# An antibody Fv against a 4Fe-4S ferredoxin-type domain-containing protein

Our target was a 4Fe-4S ferredoxin-type domain-containing protein: MNLKFKGEDLKQIKIQVFPEKCTGCLRCQLICSFIYEGAFNPLKAKIVVNWVDGEISFKDDCTNCGSCVEYCGYGALKLVEAENV

The starting antibody Fv, numbered sequentially along each chain, was: VH: QVQLVQSGGEVKKPGASVKVSCKASGYTYTIIYSSWVRQAPGQGLEWMGWIHELYGITKYAQKVQGRVSMTIDTHTSTANMELRSLRSDDTAVYYCAKILRPPPGSSGPRWLMVWGQGTTVTVSS VL: DVVMTQSPLSLPVTLGQPASISCRSSQSLVNSNGINSLSWFQQRPGQSPRRLIYKASNRVSGVPDRFSGSGSGTDFTLKISRVEAEDVGVYYCMQSLTTPLTFGGGTKVEIK

Folding the sequences together gives this model.
């Protein structure tokens, strides 16, 4: 869905995280870095798996494209619609 | 129930290398990352780097970049840290710390941190 | 690198009295979910470190409830409500928002 064409009727797609389901497999970081950096380098991904604290977060330049959701095989990520502000 | 057993202490000369091993003892959960932290005598803790247990992907602290190598032997479930070109200021206790996921259905935190007993490395002429 | 500054360096405390340890980071430790990536560790004399608190305020399972963490952003506090003899040791804060992971300089807690 291209939100720019929607103009004033903005429902934003967000990625909901379920860190308790994360296995640390890094598939989300691998696909994200490949799409945006052209290489499989988890350190350059826009999605961050912080396994020290068991948290999943996103860098400010994440586009919410959802590729990480597609490649997570464990249900730790889900696309959801966010409410307008 | 999970304990990390590190290799024994070592005395090295400047310019030498040291390899410290760290093995999970007893029942093994899924180990996600291994980190190495050192502590010079009378000093605080200094992170050296980590390695992803499955992919072998590493990140090293800049201070030791170029001199450190971290590897995993998956057959023995042993993490290894090698520090090359030793200097006297590398004298420290070296700890491994591992991030583990307990078995499904276990009570308690899903992301456990467990520390080894430490390995004393002394670098002297 | 994120600099972590602890105070005080030394904290002599009377048995049964409260203790408070401060940690300040050179940048905010809040991630995109509003979670503070700050841990507290205890190192008893001659022992390995052990994690007490993660995400600024979450007690690790098995840690006594006299330990509590608070704070957000750049300012964090570890409190011990009633110090016991077994609490002697050095306490470290650590940030885990970004690499390199960095520790505070430590606070030595000792009984007067």
């Amino acid at each position: 869905m291209n939100l720019k064409f929607k103009g004033e009727d903005l429902k934003q797609i967000k990625i909901q995280v379920f860190p308790e389901k994360c296995t640390g497999c890094l598939r989300c970081q691998l696909i994200c870095s490949f799409i945006y950096e052209g290489a499989f380098n988890p350190l350059k991904a826009k999605i961050v798996v912080n396994w020290v604290d068991g948290e999943i977060s996103f860098k400010d330049d994440c586009t919410n494209c959802g590729s990480c959701v597609e490649y997570c095989g464990y249900g730790a990520l889900k696309l959801v619609e966010a409410e307008n502000v | 129930q999970v304990q990390l057993v590190q290799s024994g202490g070592e005395v090295k000369k400047p310019g030498a290398s040291v390899k410290v091993s760290c093995k999970a003892s007893g029942y093994t959960y899924t180990i996600i990352y291994s980190s190495w932290v050192r502590q010079a005598p009378g000093q605080g803790l200094e992170w050296m780097g980590w390695i992803h247990e499955l992919y072998g992907i590493t990140k090293y602290a800049q201070k030791v970049q170029g001199r450190v190598s971290m590897t995993i032997d998956t057959h023995t479930s042993t993490a290894n840290m090698e520090l090359r070109s030793l200097r006297s200021d590398d004298t420290a206790v070296y700890y491994c710390a591992k991030i583990l996921r307990p078995p499904p259905g276990s009570s308690g935190p899903r992301w456990l941190m467990v520390w080894g007993q430490g390995t004393t490395v002394t670098v002297s002429s | 690198d994120v600099v972590m500054t602890q105070s005080p360096l030394s904290l002599p405390v009377t048995l049964g009295q409260p203790a408070s340890i401060s940690c300040r980071s050179s940048q905010s430790l809040v991630n995109s979910n509003g979670i503070n990536s700050l841990s507290w560790f205890q190192q008893r004399p001659g022992q390995s470190p052990r994690r007490l608190i993660y995400k600024a305020s979450n007690r690790v399972s098995g840690v006594p409830d006299r330990f509590s963490g608070s704070g957000s952003g750049t300012d964090f506090t570890l409190k011990i409500s009633r110090v016991e003899a077994e609490d002697v040791g050095v306490y470290y804060c650590m940030q885990s928002l970004t690499t390199p992971l960095t520790f505070g300089g430590g606070t030595k807690v000792e009984i007067k």

Every structure and binding effect here came from computation rather than measurement.

## Heavy-chain CDR-H1 and CDR-H2

The first variant, heavy-chain Y33→W in CDR-H1, was predicted to leave binding about the same. Tyrosine had both rested against target W51 and hydrogen-bonded to it, while tryptophan kept only the packing. That suggested the aromatic surface mattered more than the bond. The tyrosine stayed.

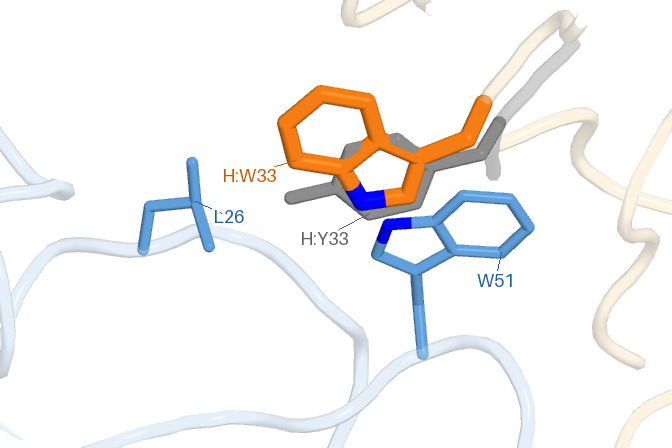
Heavy-chain Y33→W, with the old side chain in gray, the new one in orange, and target L26 and W51 in blue. In every panel, a dashed line is a polar contact in that particular model; the text goes by what most predictions agree on, which may be fewer bonds.

Next came heavy-chain Y55→S in CDR-H2, which was predicted to boost binding. Tyrosine had touched target C25, L26 and L30 and hydrogen-bonded to the C25 backbone, whereas serine only grazed L26. Two light-chain hydrogen bonds also disappeared. So why the gain? Heavy-chain I32 and W111 now met target G24, and heavy-chain S35 met target W51, so removing a bulky ring may have let the heavy chain settle better. This became the best design so far.

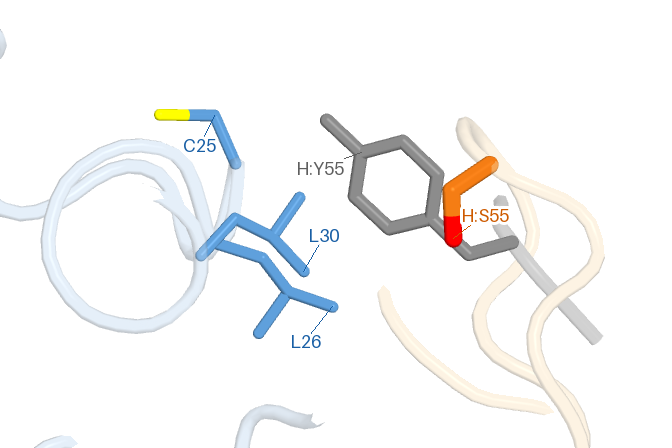
Heavy-chain Y55→S beside target C25, L26 and L30.

## The light chain near target W51 and V52

Light-chain S39→L, in CDR-L1, was predicted to diminish binding and was dropped. Serine had made no lasting target contact. Leucine reached target V52, while a hydrogen bond to target N50 shifted from light-chain S37 to S96. Perhaps the larger side chain disturbed its neighbours more than its new contact was worth.

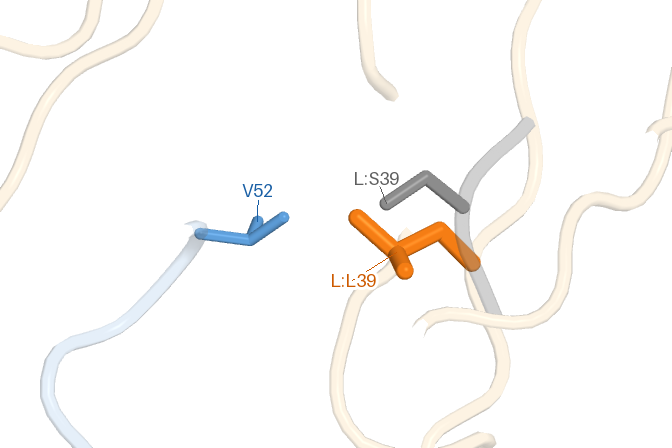
Light-chain S39→L beside target V52.

With light-chain T99→Y in CDR-L3, predicted binding hardly moved. Threonine had only brushed target L43, and tyrosine lay against both L43 and W51. However, light-chain K55 lost its contact with target D53, and the bond to target N50 again shifted from light-chain S37 to S96. Gains and losses may have cancelled, and the replacement was not kept.

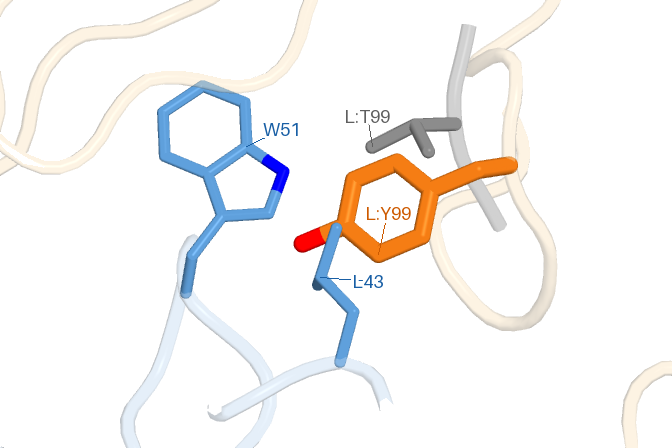
Light-chain T99→Y with target L43 and W51.

## The heavy chain along target P19 to C25

Heavy-chain I32→L in CDR-H1 was predicted to diminish binding. Isoleucine had sat against target G24, but leucine only skimmed target T23. Glycine leaves its backbone exposed, and isoleucine, which branches closer to its own backbone than leucine does, probably fitted that surface better. I32 was retained.

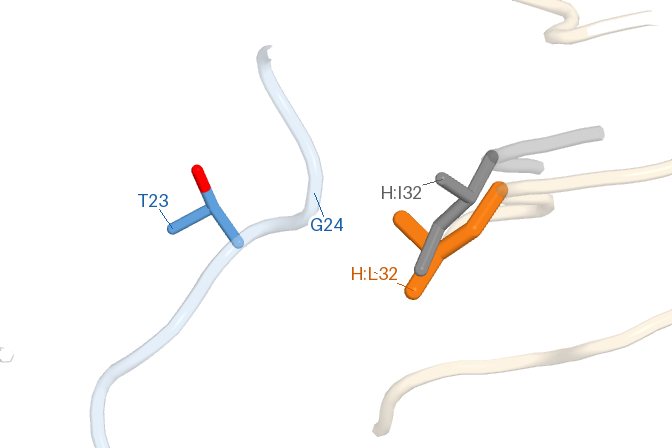
Heavy-chain I32→L near target T23 and G24.

The variant carrying heavy-chain L54→K in CDR-H2 had about the same predicted binding as the best design so far. Leucine had contacted target C25, and lysine found no stable partner. Either that contact was worth little, or a new hydrogen bond from heavy-chain R110 to the target P19 backbone made up for it. The leucine stayed.

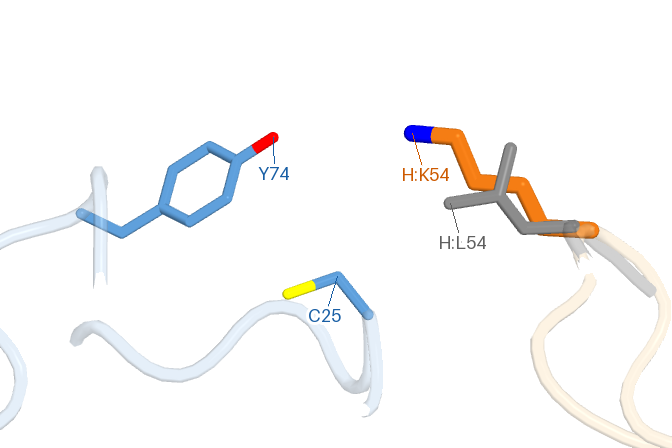
Heavy-chain L54→K with target C25 and Y74.

In CDR-H3, the charge reversal heavy-chain R110→E was predicted to diminish binding. Arginine had leaned on target E20 and formed a salt bridge with target E55. Glutamate held neither, plausibly because those acidic residues repelled it. New hydrogen bonds from heavy-chain R101 to the target backbone at E20 and C22 apparently did not compensate, and the variant was set aside.

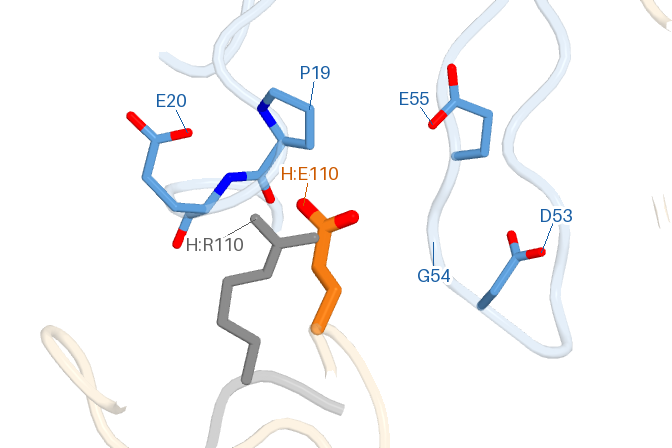
Heavy-chain R110→E among target P19, E20, D53, G54 and E55.

## CDR-L3 and CDR-H3

Light-chain P100→S in CDR-L3 was predicted to boost binding. Proline had made no consistent contact, and serine only just reached target W51, so the direct contacts explained little. Nearby, though, heavy-chain W50 and light-chain T99 both gained packing against target L43. Proline restricts the backbone, and releasing it may have let the loop adjust. S100 joined heavy-chain S55 in the best design so far.

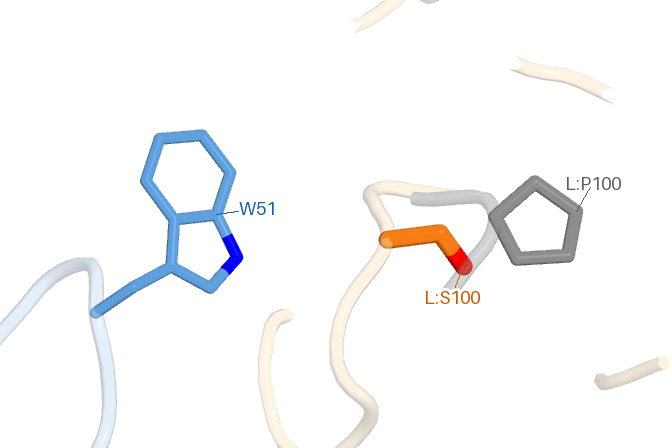
Light-chain P100→S beside target W51.

Two CDR-H3 replacements then came together, heavy-chain R101→P and R110→K, and the pair was predicted to diminish binding sharply. Proline gave up the contact R101 had made with target T23. Lysine still touched target E20 but, despite its positive charge, lost target P19 and the salt bridge to E55. The damage could not be assigned to either replacement alone, and both arginines stayed.

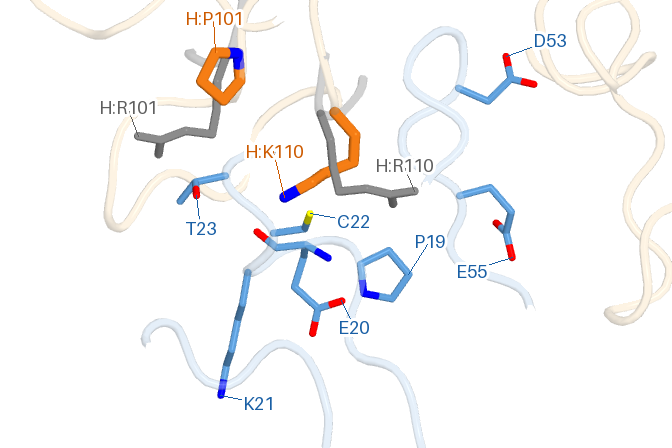
Heavy-chain R101→P and R110→K with target P19 to T23, D53 and E55.

## The heavy chain around target W51

Back in CDR-H1, heavy-chain Y33→D was predicted to diminish binding greatly. Aspartate still touched target W51, but heavy-chain S35 no longer did, and heavy-chain R110 lost its salt bridge. Recall that tryptophan had been tolerated here. Together, the two variants suggested that W51 needed a broad aromatic neighbour, which a small, charged side chain could not replace. Y33 remained.

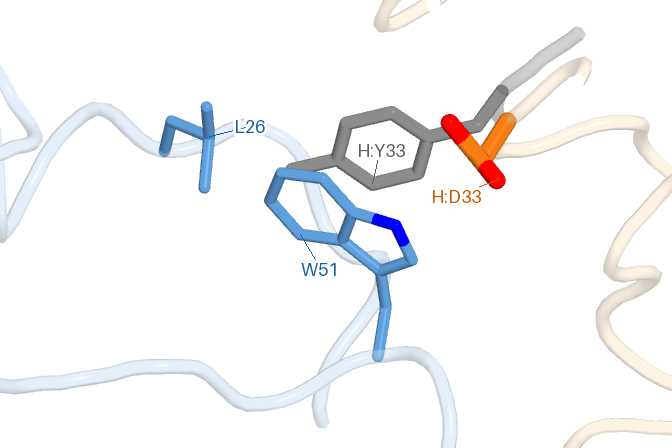
Heavy-chain Y33→D near target L26 and W51.

For heavy-chain S35→D, in the same CDR, predicted binding fell steeply, and the variant was discarded. Both serine and aspartate contacted target W51, but with aspartate present, heavy-chain I99 lost its hold on that ring. Burying a carboxylate means stripping away its water, a cost that probably outweighed the hydrogen bonds gained by the light chain.

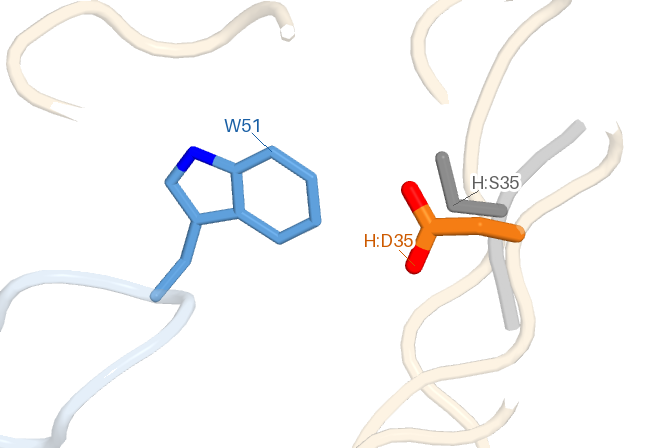
Heavy-chain S35→D beside target W51.

Heavy-chain W50→I in CDR-H2 was predicted to diminish binding by a wide margin. Tryptophan had spanned target L43 and W51, while isoleucine reached only W51. Being hydrophobic was seemingly not enough without the breadth to cover both residues. The tryptophan was kept.

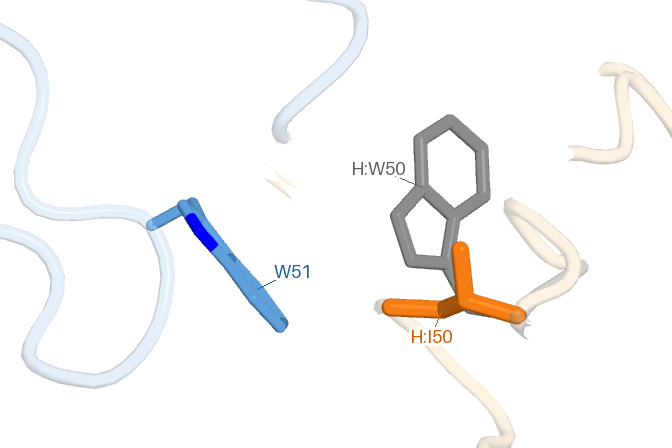
Heavy-chain W50→I beside target W51, with the old binder overlaid on the new pose.

## CDR-L3 and its neighbours

The next variant combined light-chain L97→F and T99→Y in CDR-L3, and it was predicted to boost binding. Phenylalanine, like leucine, only grazed target N50. Tyrosine kept threonine's contact with target L43 and added a hydrogen bond to target Q29. Light-chain S37 and the T98 backbone gained bonds to target N50 and W51, respectively, although light-chain S32 lost its bond to target F58.

Remember that T99→Y alone had made little difference before light-chain S100 arrived. The gain could therefore have come from F97, from tyrosine in an altered loop, or from both. Both replacements entered the best design so far.

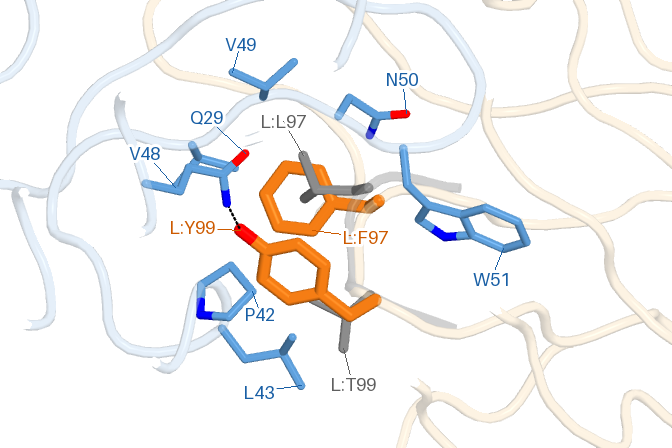
Light-chain L97→F and T99→Y with target Q29, P42, L43 and V48 to W51.

Pairing heavy-chain R110→L in CDR-H3 with light-chain Y99→V was predicted to diminish binding. Leucine touched target P19, E20 and E55 but could not form the salt bridge. Valine kept target L43, and its backbone took over the bond to target W51 from light-chain T98, but the bond to target Q29 was gone. Either polar loss might have been responsible, and neither replacement was carried forward.

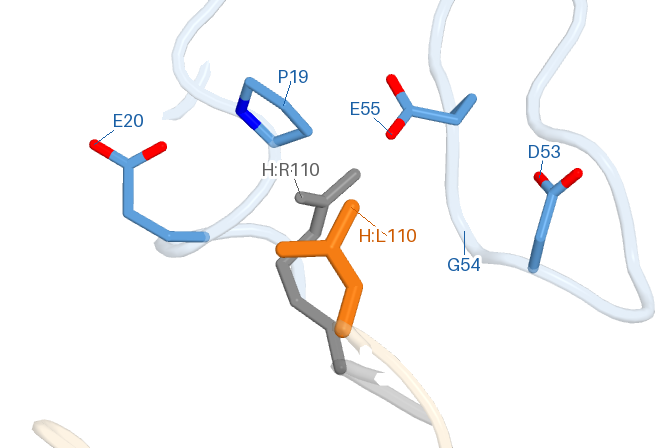
Heavy-chain R110→L among target P19, E20, D53, G54 and E55.

Light-chain L101→F in CDR-L3 was predicted to diminish binding severely. Leucine had rested on target W51, and phenylalanine reached V52 as well, while heavy-chain R101 lost its hydrogen bond to the target C22 backbone. The ring may have crowded the site, though the contacts did not clearly explain so large a drop. The leucine stayed.

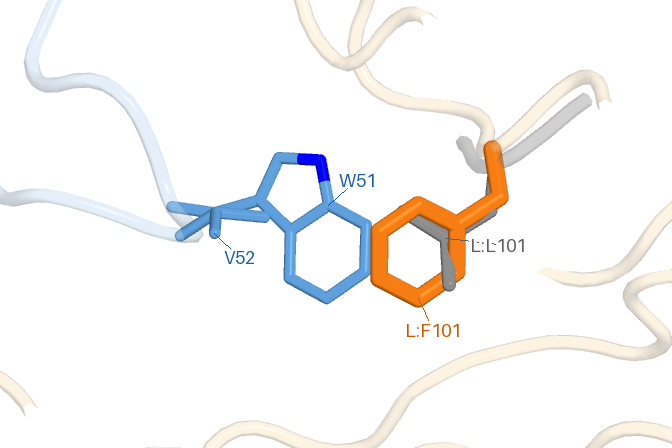
Light-chain L101→F beside target W51 and V52.

## The interface as a whole

The best design overall carried heavy-chain Y55→S and light-chain L97→F, T99→Y and P100→S. It was predicted to bind far better than the starting antibody, and its interface was modelled with confidence.

Its sequence was: VH: QVQLVQSGGEVKKPGASVKVSCKASGYTYTIIYSSWVRQAPGQGLEWMGWIHELSGITKYAQKVQGRVSMTIDTHTSTANMELRSLRSDDTAVYYCAKILRPPPGSSGPRWLMVWGQGTTVTVSS VL: DVVMTQSPLSLPVTLGQPASISCRSSQSLVNSNGINSLSWFQQRPGQSPRRLIYKASNRVSGVPDRFSGSGSGTDFTLKISRVEAEDVGVYYCMQSFTYSLTFGGGTKVEIK

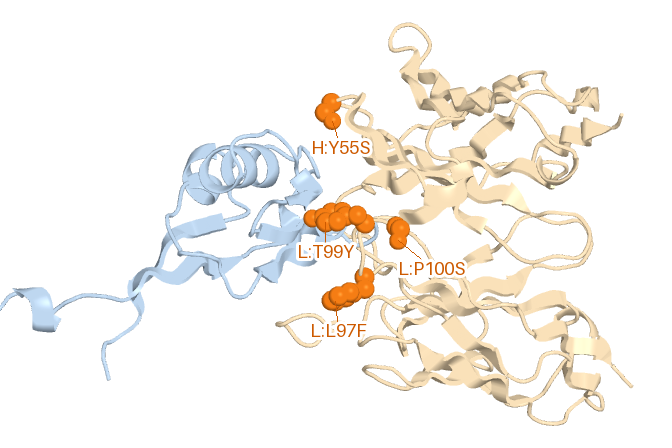
The final complex, with the target in pale blue, the antibody in pale orange, and side chains that differ from the start as orange spheres.

So what did this target want from a binder? Around target W51 and L43, the predictions favored a close-fitting, uncharged surface: an aromatic ring at heavy-chain 33, a broad tryptophan at heavy-chain 50, a small serine at heavy-chain 35 and leucine at light-chain 101. Along target C22 to G24, they favored heavy-chain I32 and probably R101, although that arginine was never replaced alone. Facing target E20 and E55, they favored arginine at heavy-chain 110.

They also favored serine over tyrosine at heavy-chain 55 and over proline at light-chain 100. With those serines in place, aromatic residues at light-chain 97 and 99 were favored as a pair, with the tyrosine bonding to target Q29.

The things to avoid, by these predictions, were negative charge beside target W51 or the acidic patch, a smaller side chain at heavy-chain 50, and extra bulk at light-chain 39 or 101, even when that bulk brought a new contact.